# Mutating a nanobody against phosphoribosyl-ATP pyrophosphatase

The target is phosphoribosyl-ATP pyrophosphatase from Actinomycetes, possibly one domain of it.

Target sequence: MSIPVTPREVTRVTPVSPSRGAVPGAIPPRRRPVRHVEFPVVKTFEQLYAELAEKAATRPEGSGTVAQLDAGVHAIGKKIVEEAAEVWMAAEYESDEAAAEEISQLLYHLQVMMVARGLTPDDVYRYL

Starting nanobody, numbered sequentially along the chain: EVQLVESGGGLVQAGGSLRLSCVASGINPELKFMAWYRQPPGNERDWVATILRDLTWYADSVKGRFTVSRDNAKNTLYLQMNSLEPEDTATYYCWDNVRNIWGQGTLVTVSS

A model of the two together, with the target as the first chain:
């Protein structure tokens, strides 16, 4: 489900665009059998952040994001380093698709850290 | 080293209003990511409202009646509670999500 979190209670953002699906007969499915069938919803960095901030605020049961926030900055930091290494290995030895997937995981964990510290994308963008 | 102190609770008639305050003190007490929770007598603590910068979220039971806000110059979090109902009777706590610290609570009693 891709429910954007809005800057205000009354606004939500949900862009939709096609994404790559599983490729039959090419690479064995990864541990996370993505999806499948319709056009998947593609999220921007900002839309993902809004979703994560909402999860942090509403704390839905079973949320992996909430579990990571509760584990704290140290645990989140270890995941960031882990994913950065996966990005590097995928860029060196795997397909463009694998590299993009690992980059997306790194972006997710960076955003979990941002939420843990109460930082917004604008806080980060001012230094780009 | 940062402490949160709630105030503003009390006894109020149904339909009335109250404003709760949560003052942060200590070293670098900036309020970035804060929430209000409440614990009705004999029940578990329930989420009420959250504020992260300019973003706010509300529990369905309080949406439209309660407003969370923040004054960073005073290091104070507010909860404006309007159209109070007996079901709003609870001890109200502020929570600093970034530091994972709680205030000690302020009691709100709404009588019929």
């Amino acid at each position: 489900m891709s429910i954007p979190v809005t800057p205000r209670e009354v606004t939500r953002v949900t862009p939709v665009s096609p994404s790559r699906g599983a490729v039959p007969g090419a690479i064995p499915p990864r541990r996370r059998p993505v999806r499948h069938v319709e056009f998947p919803v593609v999220k921007t960095f900002e839309q993902l952040y809004a979703e994560l901030a909402e999860k942090a605020a509403t704390r839905p049961e079973g949320s992996g994001t909430v579990a990571q926030l509760d584990a704290g900055v140290h645990a989140i930091g270890k995941k960031i380093v882990e994913e950065a290494a996966e990005v590097w290995m995928a860029a060196e030895y795997e397909s463009d698709e694998a590299a993009a997937e690992e980059i997306s995981q790194l972006l997710y964990h960076l955003q979990v850290m941002m939420v843990a510290r109460g930082l917004t994308p604008d806080d980060v963008y001012r230094y780009l | 080293e940062v402490q949160l102190v709630e105030s503003g609770g009390g006894l109020v008639q149904a339909g009335g209003s109250l404003r709760l305050s949560c003052v942060a003190s200590g070293i670098n007490p900036e309020l970035k990511f804060m929430a209000w929770y409440r614990q009705p007598p004999g029940n578990e603590r329930d989420w009420v409202a959250t504020i992260l910068r300019d973003l706010t979220w509300y529990a369905d039971s309080v949406k439209g009646r309660f407003t969370v806000s923040r004054d960073n110059a005073k290091n104070t979090l507010y909860l404006q509670m309007n159209s109070l109902e007996p079901e709003d009777t609870a001890t109200y706590y502020c929570w600093d999500n970034v530091r994972n610290i709680w205030g000690q609570g302020t009691l709100v009693t709404v009588s019929s």

Every structure and binding outcome here is computed rather than measured.

## Step 1: Position 55

The mutation is L to I at position 55, a CDR2 site with no steady target contact. Predicted binding is essentially unchanged, so the starting nanobody remains the working design. I55 finds no lasting partner either, which may explain the tolerance. The pose shifts, and the binder's K32 loses its hydrogen bond to the backbone of target R117.

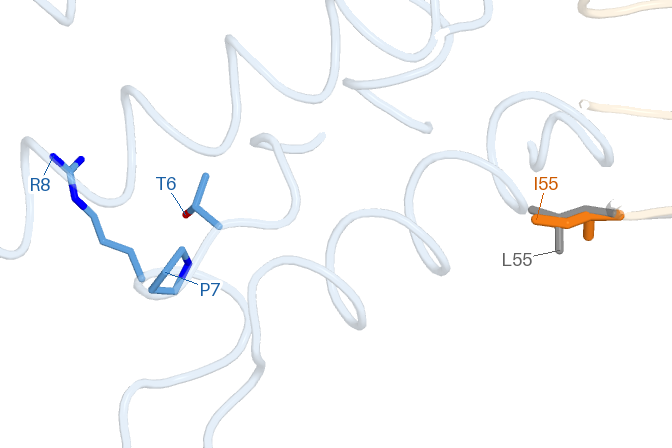
L to I at position 55 with target T6, P7 and R8; in close-ups the old side chain is gray, the new one orange and target residues blue. Here and below, any dashes link polar atoms that lie close in one sampled model; the discussion ignores those that don't recur across predictions.

## Step 2: Position 53

In CDR2, R to L at position 53 replaces a residue that hydrogen-bonds to the backbone of target G118, rests against T120 and forms a salt bridge with D123. This is predicted to weaken binding greatly and is dropped. No reliable pose emerges, probably because leucine offers nothing to these polar partners.

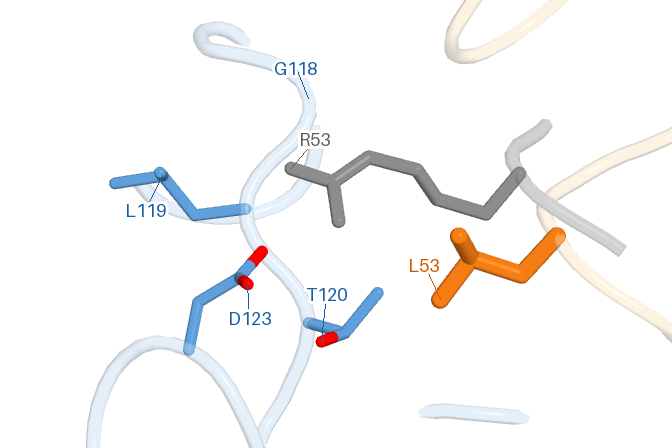
R to L at position 53, with target G118, T120 and D123.

## Step 3: Position 57

The binder's W57, in CDR2, lies against A53, E54 and A57 on a target helix. The mutation, W to I at position 57, is predicted to impair binding severely and is discarded. The nanobody can no longer be placed with confidence. Alanines leave a helix face fairly flat, and a broad ring likely covers it better than a short, branched chain.

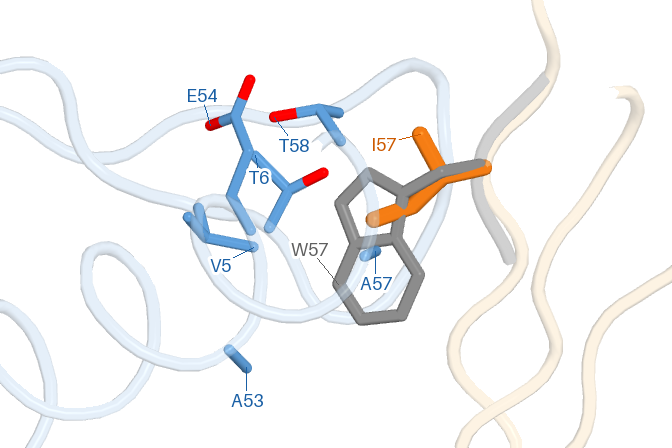
W to I at position 57, laid onto the earlier pose, with target A53, E54 and A57.

## Step 4: Positions 52 and 54

Two CDR2 mutations come together: L to D at position 52 and D to L at position 54. The binder's L52 sits against target G118, while its D54 has no steady contact. The pair is expected to hurt badly and is not kept. The pose becomes uncertain. Burying a charge at position 52 could be costly, but the two effects cannot be separated.

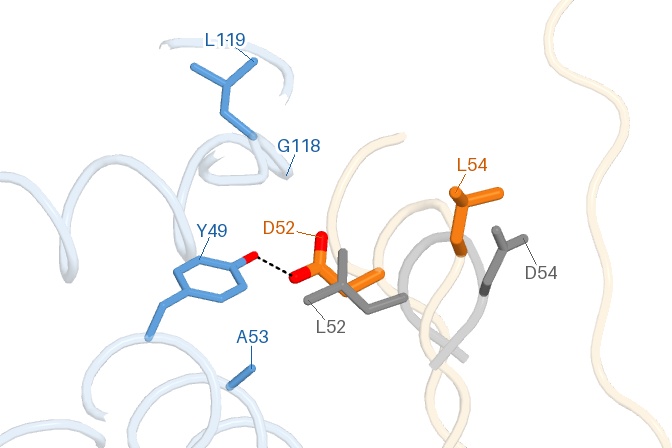
L to D at position 52 and D to L at position 54, with target Y49, A53 and G118.

## Step 5: Position 32

K to R at position 32 alters CDR1. The lysine hydrogen-bonds to the backbone of target R117, lies near that residue's like charge and leans on G118. The variant is predicted to bind about equally well, and the working design stands. Arginine reproduces all of these interactions, so the two long, positive side chains seem interchangeable here.

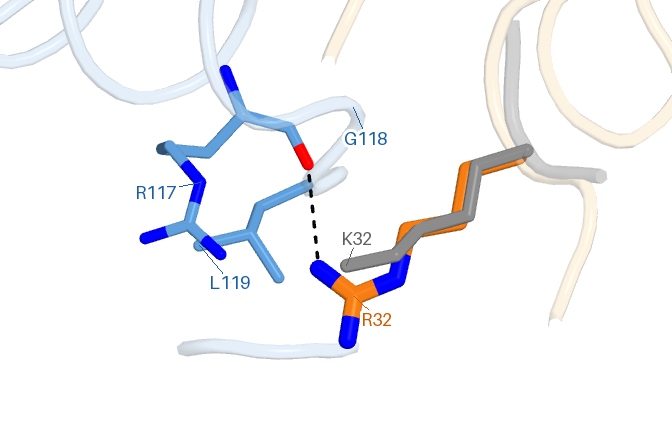
K to R at position 32, with target R117, G118 and L119.

## Step 6: Positions 33 and 57

This step combines F to V at position 33 with W to F at position 57. The binder's F33, in CDR1, contacts target A56 and V115, and W57 covers target A53, E54 and A57. The variant is predicted to bind far worse and is set aside. It has no dependable pose. Both mutations remove nonpolar surface, and either or both could be responsible.

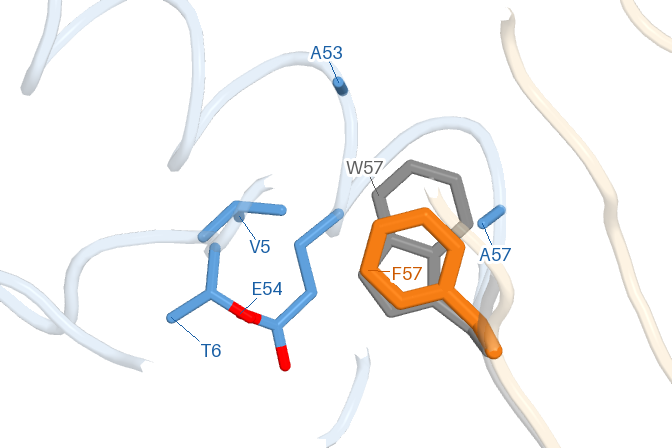
W to F at position 57, laid onto the earlier pose, with target A53, E54 and A57.

## Step 7: Positions 54 and 55

Here D to E at position 54 accompanies L to I at position 55, both at CDR2 sites without steady target contacts. Little change in binding is predicted, and neither is adopted. Although the pose moves, the new side chains do not engage the target, so there is probably little to gain or lose.

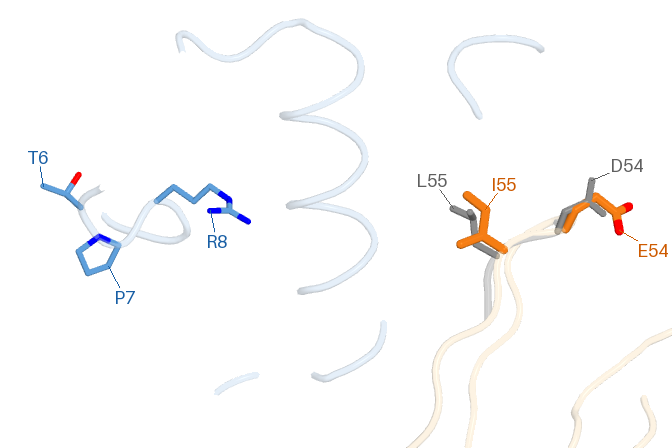
D to E at position 54 and L to I at position 55, with target T6, P7 and R8.

## Step 8: Positions 32 and 54

The mutations are K to S at position 32 and D to T at position 54. Of the old residues, only K32 engages the target, at R117 and G118. Together they are predicted to weaken binding, so both are dropped. S32 merely grazes G118, T54 has no steady contact, and the binder's F33 gains contact with G118. The lost backbone hydrogen bond may outweigh relief from charge repulsion, though T54 could also contribute.

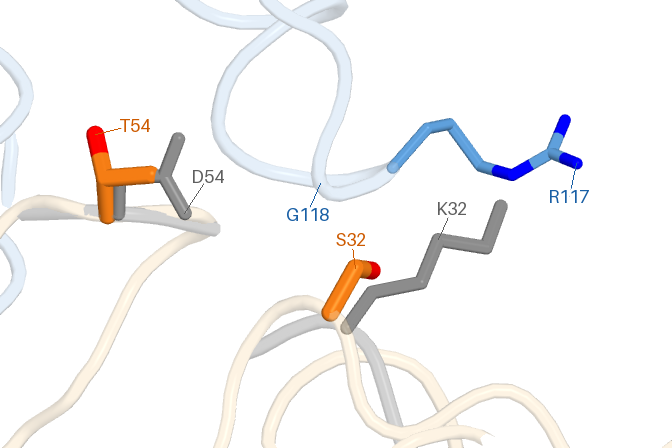
K to S at position 32 and D to T at position 54, with target R117 and G118.

## Step 9: Position 50

The binder's T50, in CDR2, sits against target A57. T to Y at position 50 is expected to hurt greatly and is rejected. No convincing pose is found, which suggests too little room for a ring here.

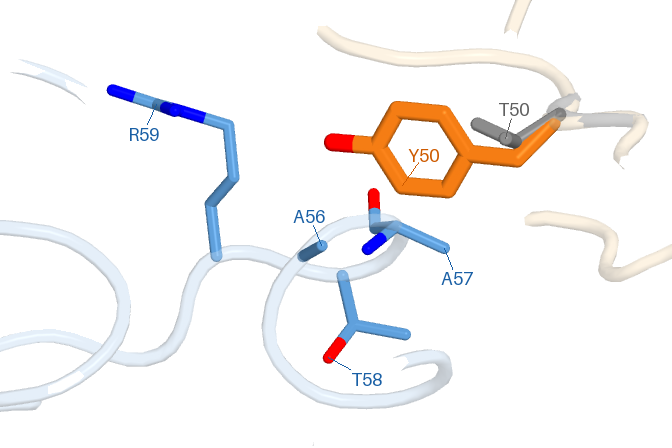
T to Y at position 50, laid onto the earlier pose, with target A56, A57 and T58.

## Step 10: Positions 33 and 55

F to Y at position 33 is paired with L to F at position 55. F33 touches target A56 and V115, while L55 has no steady partner. The pair is predicted to impair binding sharply and is not retained. The placement becomes unreliable. A hydroxyl may fit poorly against that nonpolar patch, but the added bulk at position 55 could also be responsible.

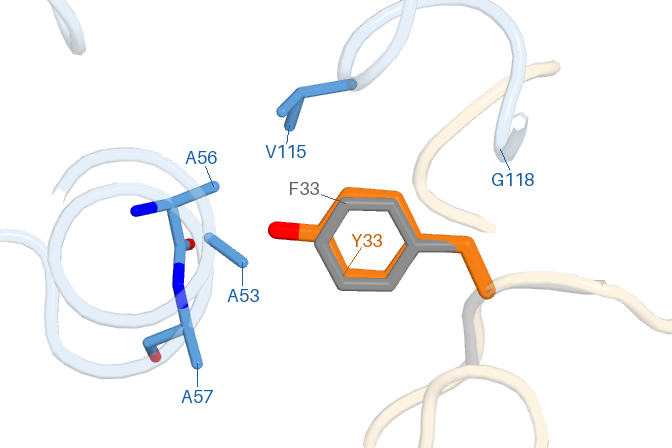
F to Y at position 33, laid onto the earlier pose, with target A56, A57 and V115.

## Step 11: Position 54

D to E at position 54 is now made alone, at a CDR2 site lacking steady contact. Predicted binding stays about level, and D54 remains. The pose shifts, but glutamate keeps the charge and also finds no partner, consistent with a peripheral position.

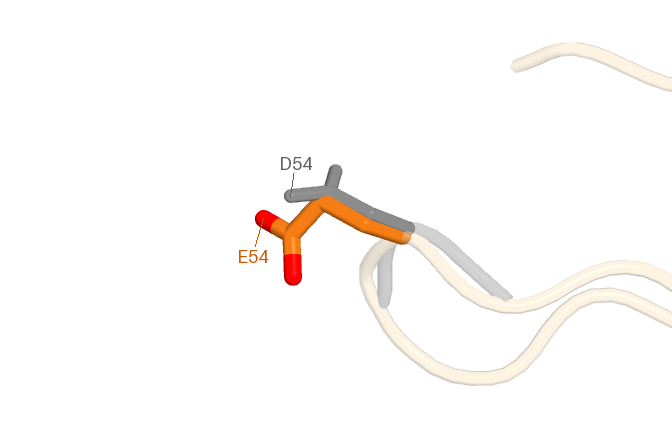
D to E at position 54, with no target residue close enough to draw.

## Step 12: Position 53

R to Q at position 53 replaces the arginine that engages target G118, T120 and D123. The variant is predicted to bind about as well, and the working design keeps R53. Glutamine preserves the G118 backbone hydrogen bond and the T120 contact, and a hydrogen bond to D123 replaces the salt bridge. The pose shifts, separating the binder's K32 from the charge of target R117. Compared with leucine, this suggests that hydrogen bonding matters more here than charge.

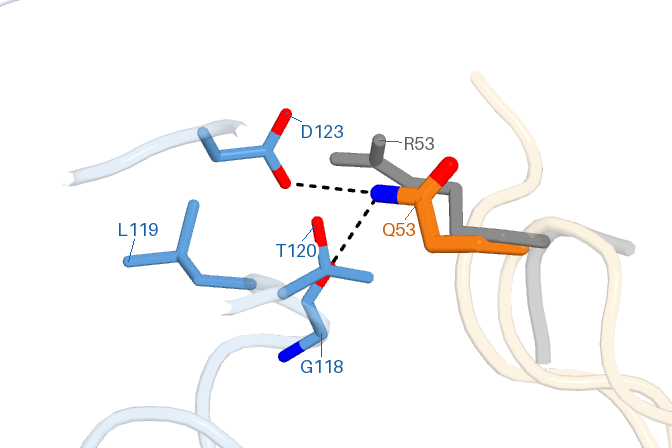
R to Q at position 53, with target G118, T120 and D123.

## Step 13: Position 50

Next comes T to I at position 50, where threonine meets target A57. It is predicted to weaken binding drastically and is discarded. Again the pose is unresolved. Like tyrosine, isoleucine is larger than threonine, so crowding is plausible, although losing the hydroxyl may matter too.

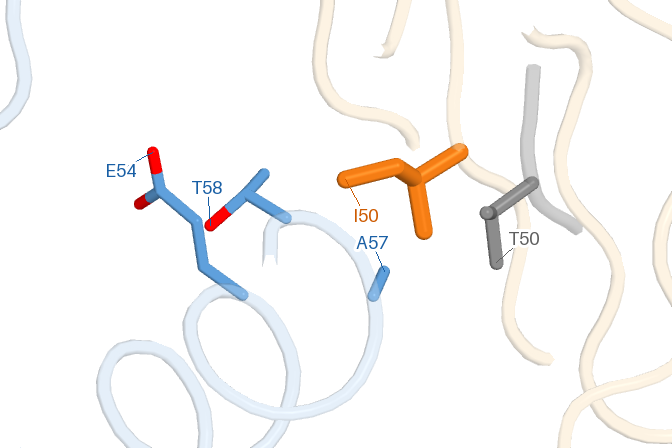
T to I at position 50, with target E54, A57 and T58.

## Step 14: Position 52

L to W at position 52 changes the CDR2 residue resting on target G118. This variant is predicted to bind much worse, so leucine stays. The model finds no trustworthy arrangement. Glycine allows a close approach to the target's backbone, and tryptophan probably overfills that space.

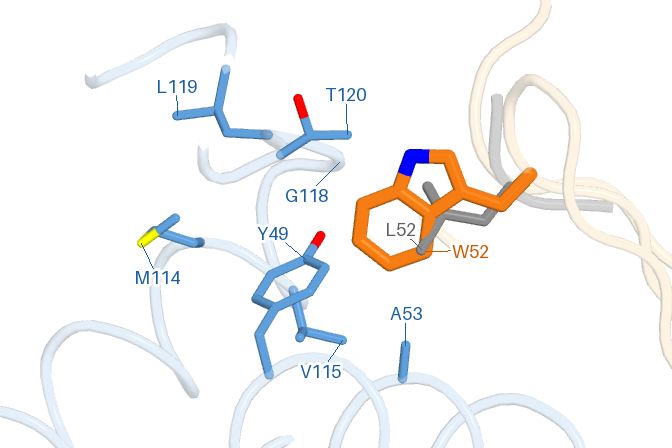
L to W at position 52, with target Y49, V115 and G118.

## Step 15: Position 97

In CDR3, N97 has no steady target contact. N to Q at position 97 is predicted to improve binding, and the variant becomes the working design. Q97 just reaches target A56. The extra methylene likely brings the amide closer to the helix, though so light a contact is only a partial explanation.

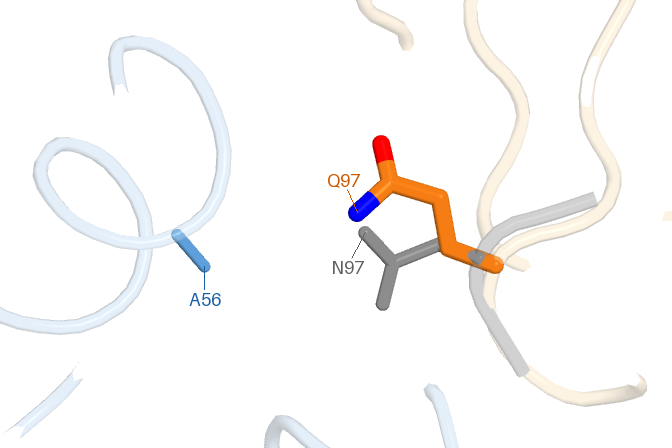
N to Q at position 97, with target A56.

## Step 16: Position 55

In the working design, which now carries Q97, L55 brushes target Y49. L to M at position 55 is predicted to strengthen binding and is carried forward. Methionine lightly touches both Y49 and A53 on the target. Its flexible, unbranched chain may follow the helix better than leucine or isoleucine, though the contacts remain faint.

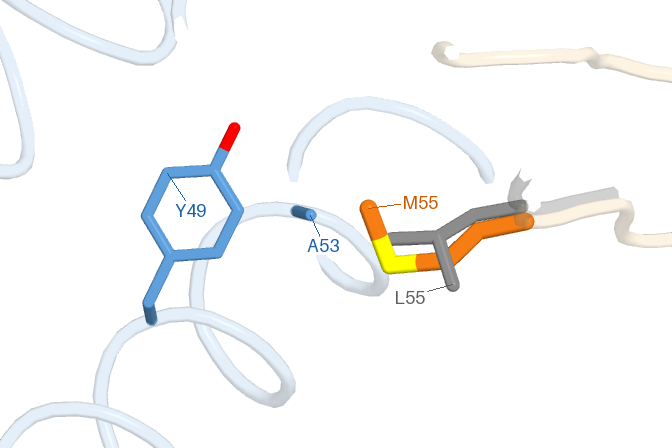
L to M at position 55, with target Y49 and A53.

## Step 17: Positions 29 and 50

P to A at position 29, in CDR1, comes with T to S at position 50. P29 has no steady contact, and T50 rests on target A57. The pair is expected to help, and both join Q97 and M55 in the working design.

A29 makes no steady contact, and S50 still meets target A57. As the pose shifts, the binder's F33 gains contact with A57, framework W47 hydrogen-bonds to the A57 backbone, and Q97 hydrogen-bonds to the backbone of target A56. A smaller residue at position 50 may let the helix settle closer, but removing proline could also relax CDR1, so neither mutation alone gets the credit.

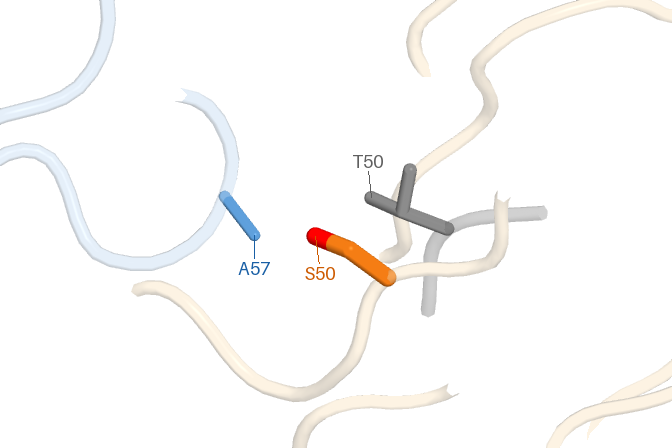
T to S at position 50, with target A57.

## Step 18: Position 98

V to A at position 98 shortens a CDR3 side chain that presses against target R117. The mutation is predicted to impair binding strongly and is dropped. A98 only skims target A116, R117 and G118, although the binder's Q97 gains packing against target A56. Valine's methyl groups probably supply a snug fit that alanine cannot.

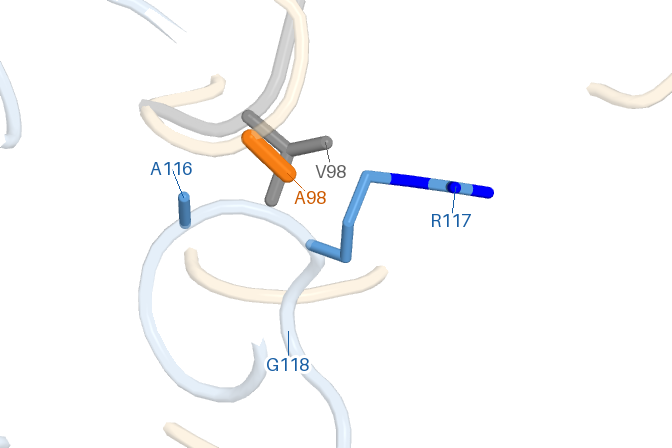
V to A at position 98, with target A116, R117 and G118.

## Step 19: Position 95

The binder's W95, in CDR3, makes only glancing contact with target R59. W to T at position 95 is expected to hurt severely and is not kept. T95 has no steady target contact. Losing so faint an interaction hardly explains the result; tryptophan may instead support neighbouring binder residues.

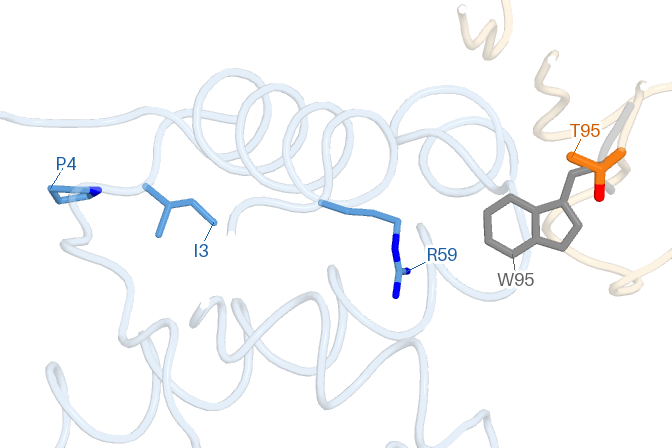
W to T at position 95, with target I3, P4 and R59.

## The resulting design

The best design is the one from step 17: EVQLVESGGGLVQAGGSLRLSCVASGINAELKFMAWYRQPPGNERDWVASILRDMTWYADSVKGRFTVSRDNAKNTLYLQMNSLEPEDTATYYCWDQVRNIWGQGTLVTVSS

It carries A29, S50, M55 and Q97, has a confidently modelled interface and is predicted to bind far better than the starting nanobody.

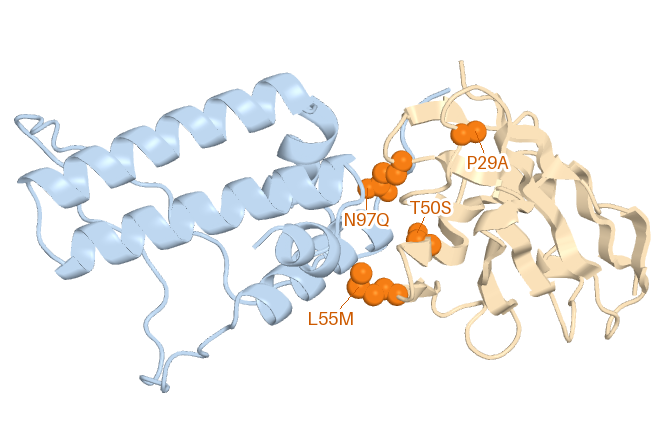
The final complex, with the target pale blue, the binder pale orange and side chains that differ from the start as orange spheres.

## What the target wants

The predictions favor close, largely nonpolar coverage of the target's helix from A53 to T58. The binder supplies this with aromatic F33, W47 and W57, and adds hydrogen bonds from W47 and Q97 to the helix backbone. Position 50 appears to need a small residue, while flexible methionine suits position 55.

Around target R117 and G118, the predictions favor medium-sized hydrophobic residues, L52 and V98. Position 53 seems to need a long hydrogen-bond donor, arginine or glutamine, for target T120 and D123. Lysine and arginine fare alike at position 32, although in the final model K32 has lost its backbone hydrogen bond and still lies near the like charge of R117.

The predictions argue against extra bulk at positions 50 and 52, a nonpolar residue at 53, and smaller side chains at 57 and 98. They also favor keeping W95, despite its faint contact with the target.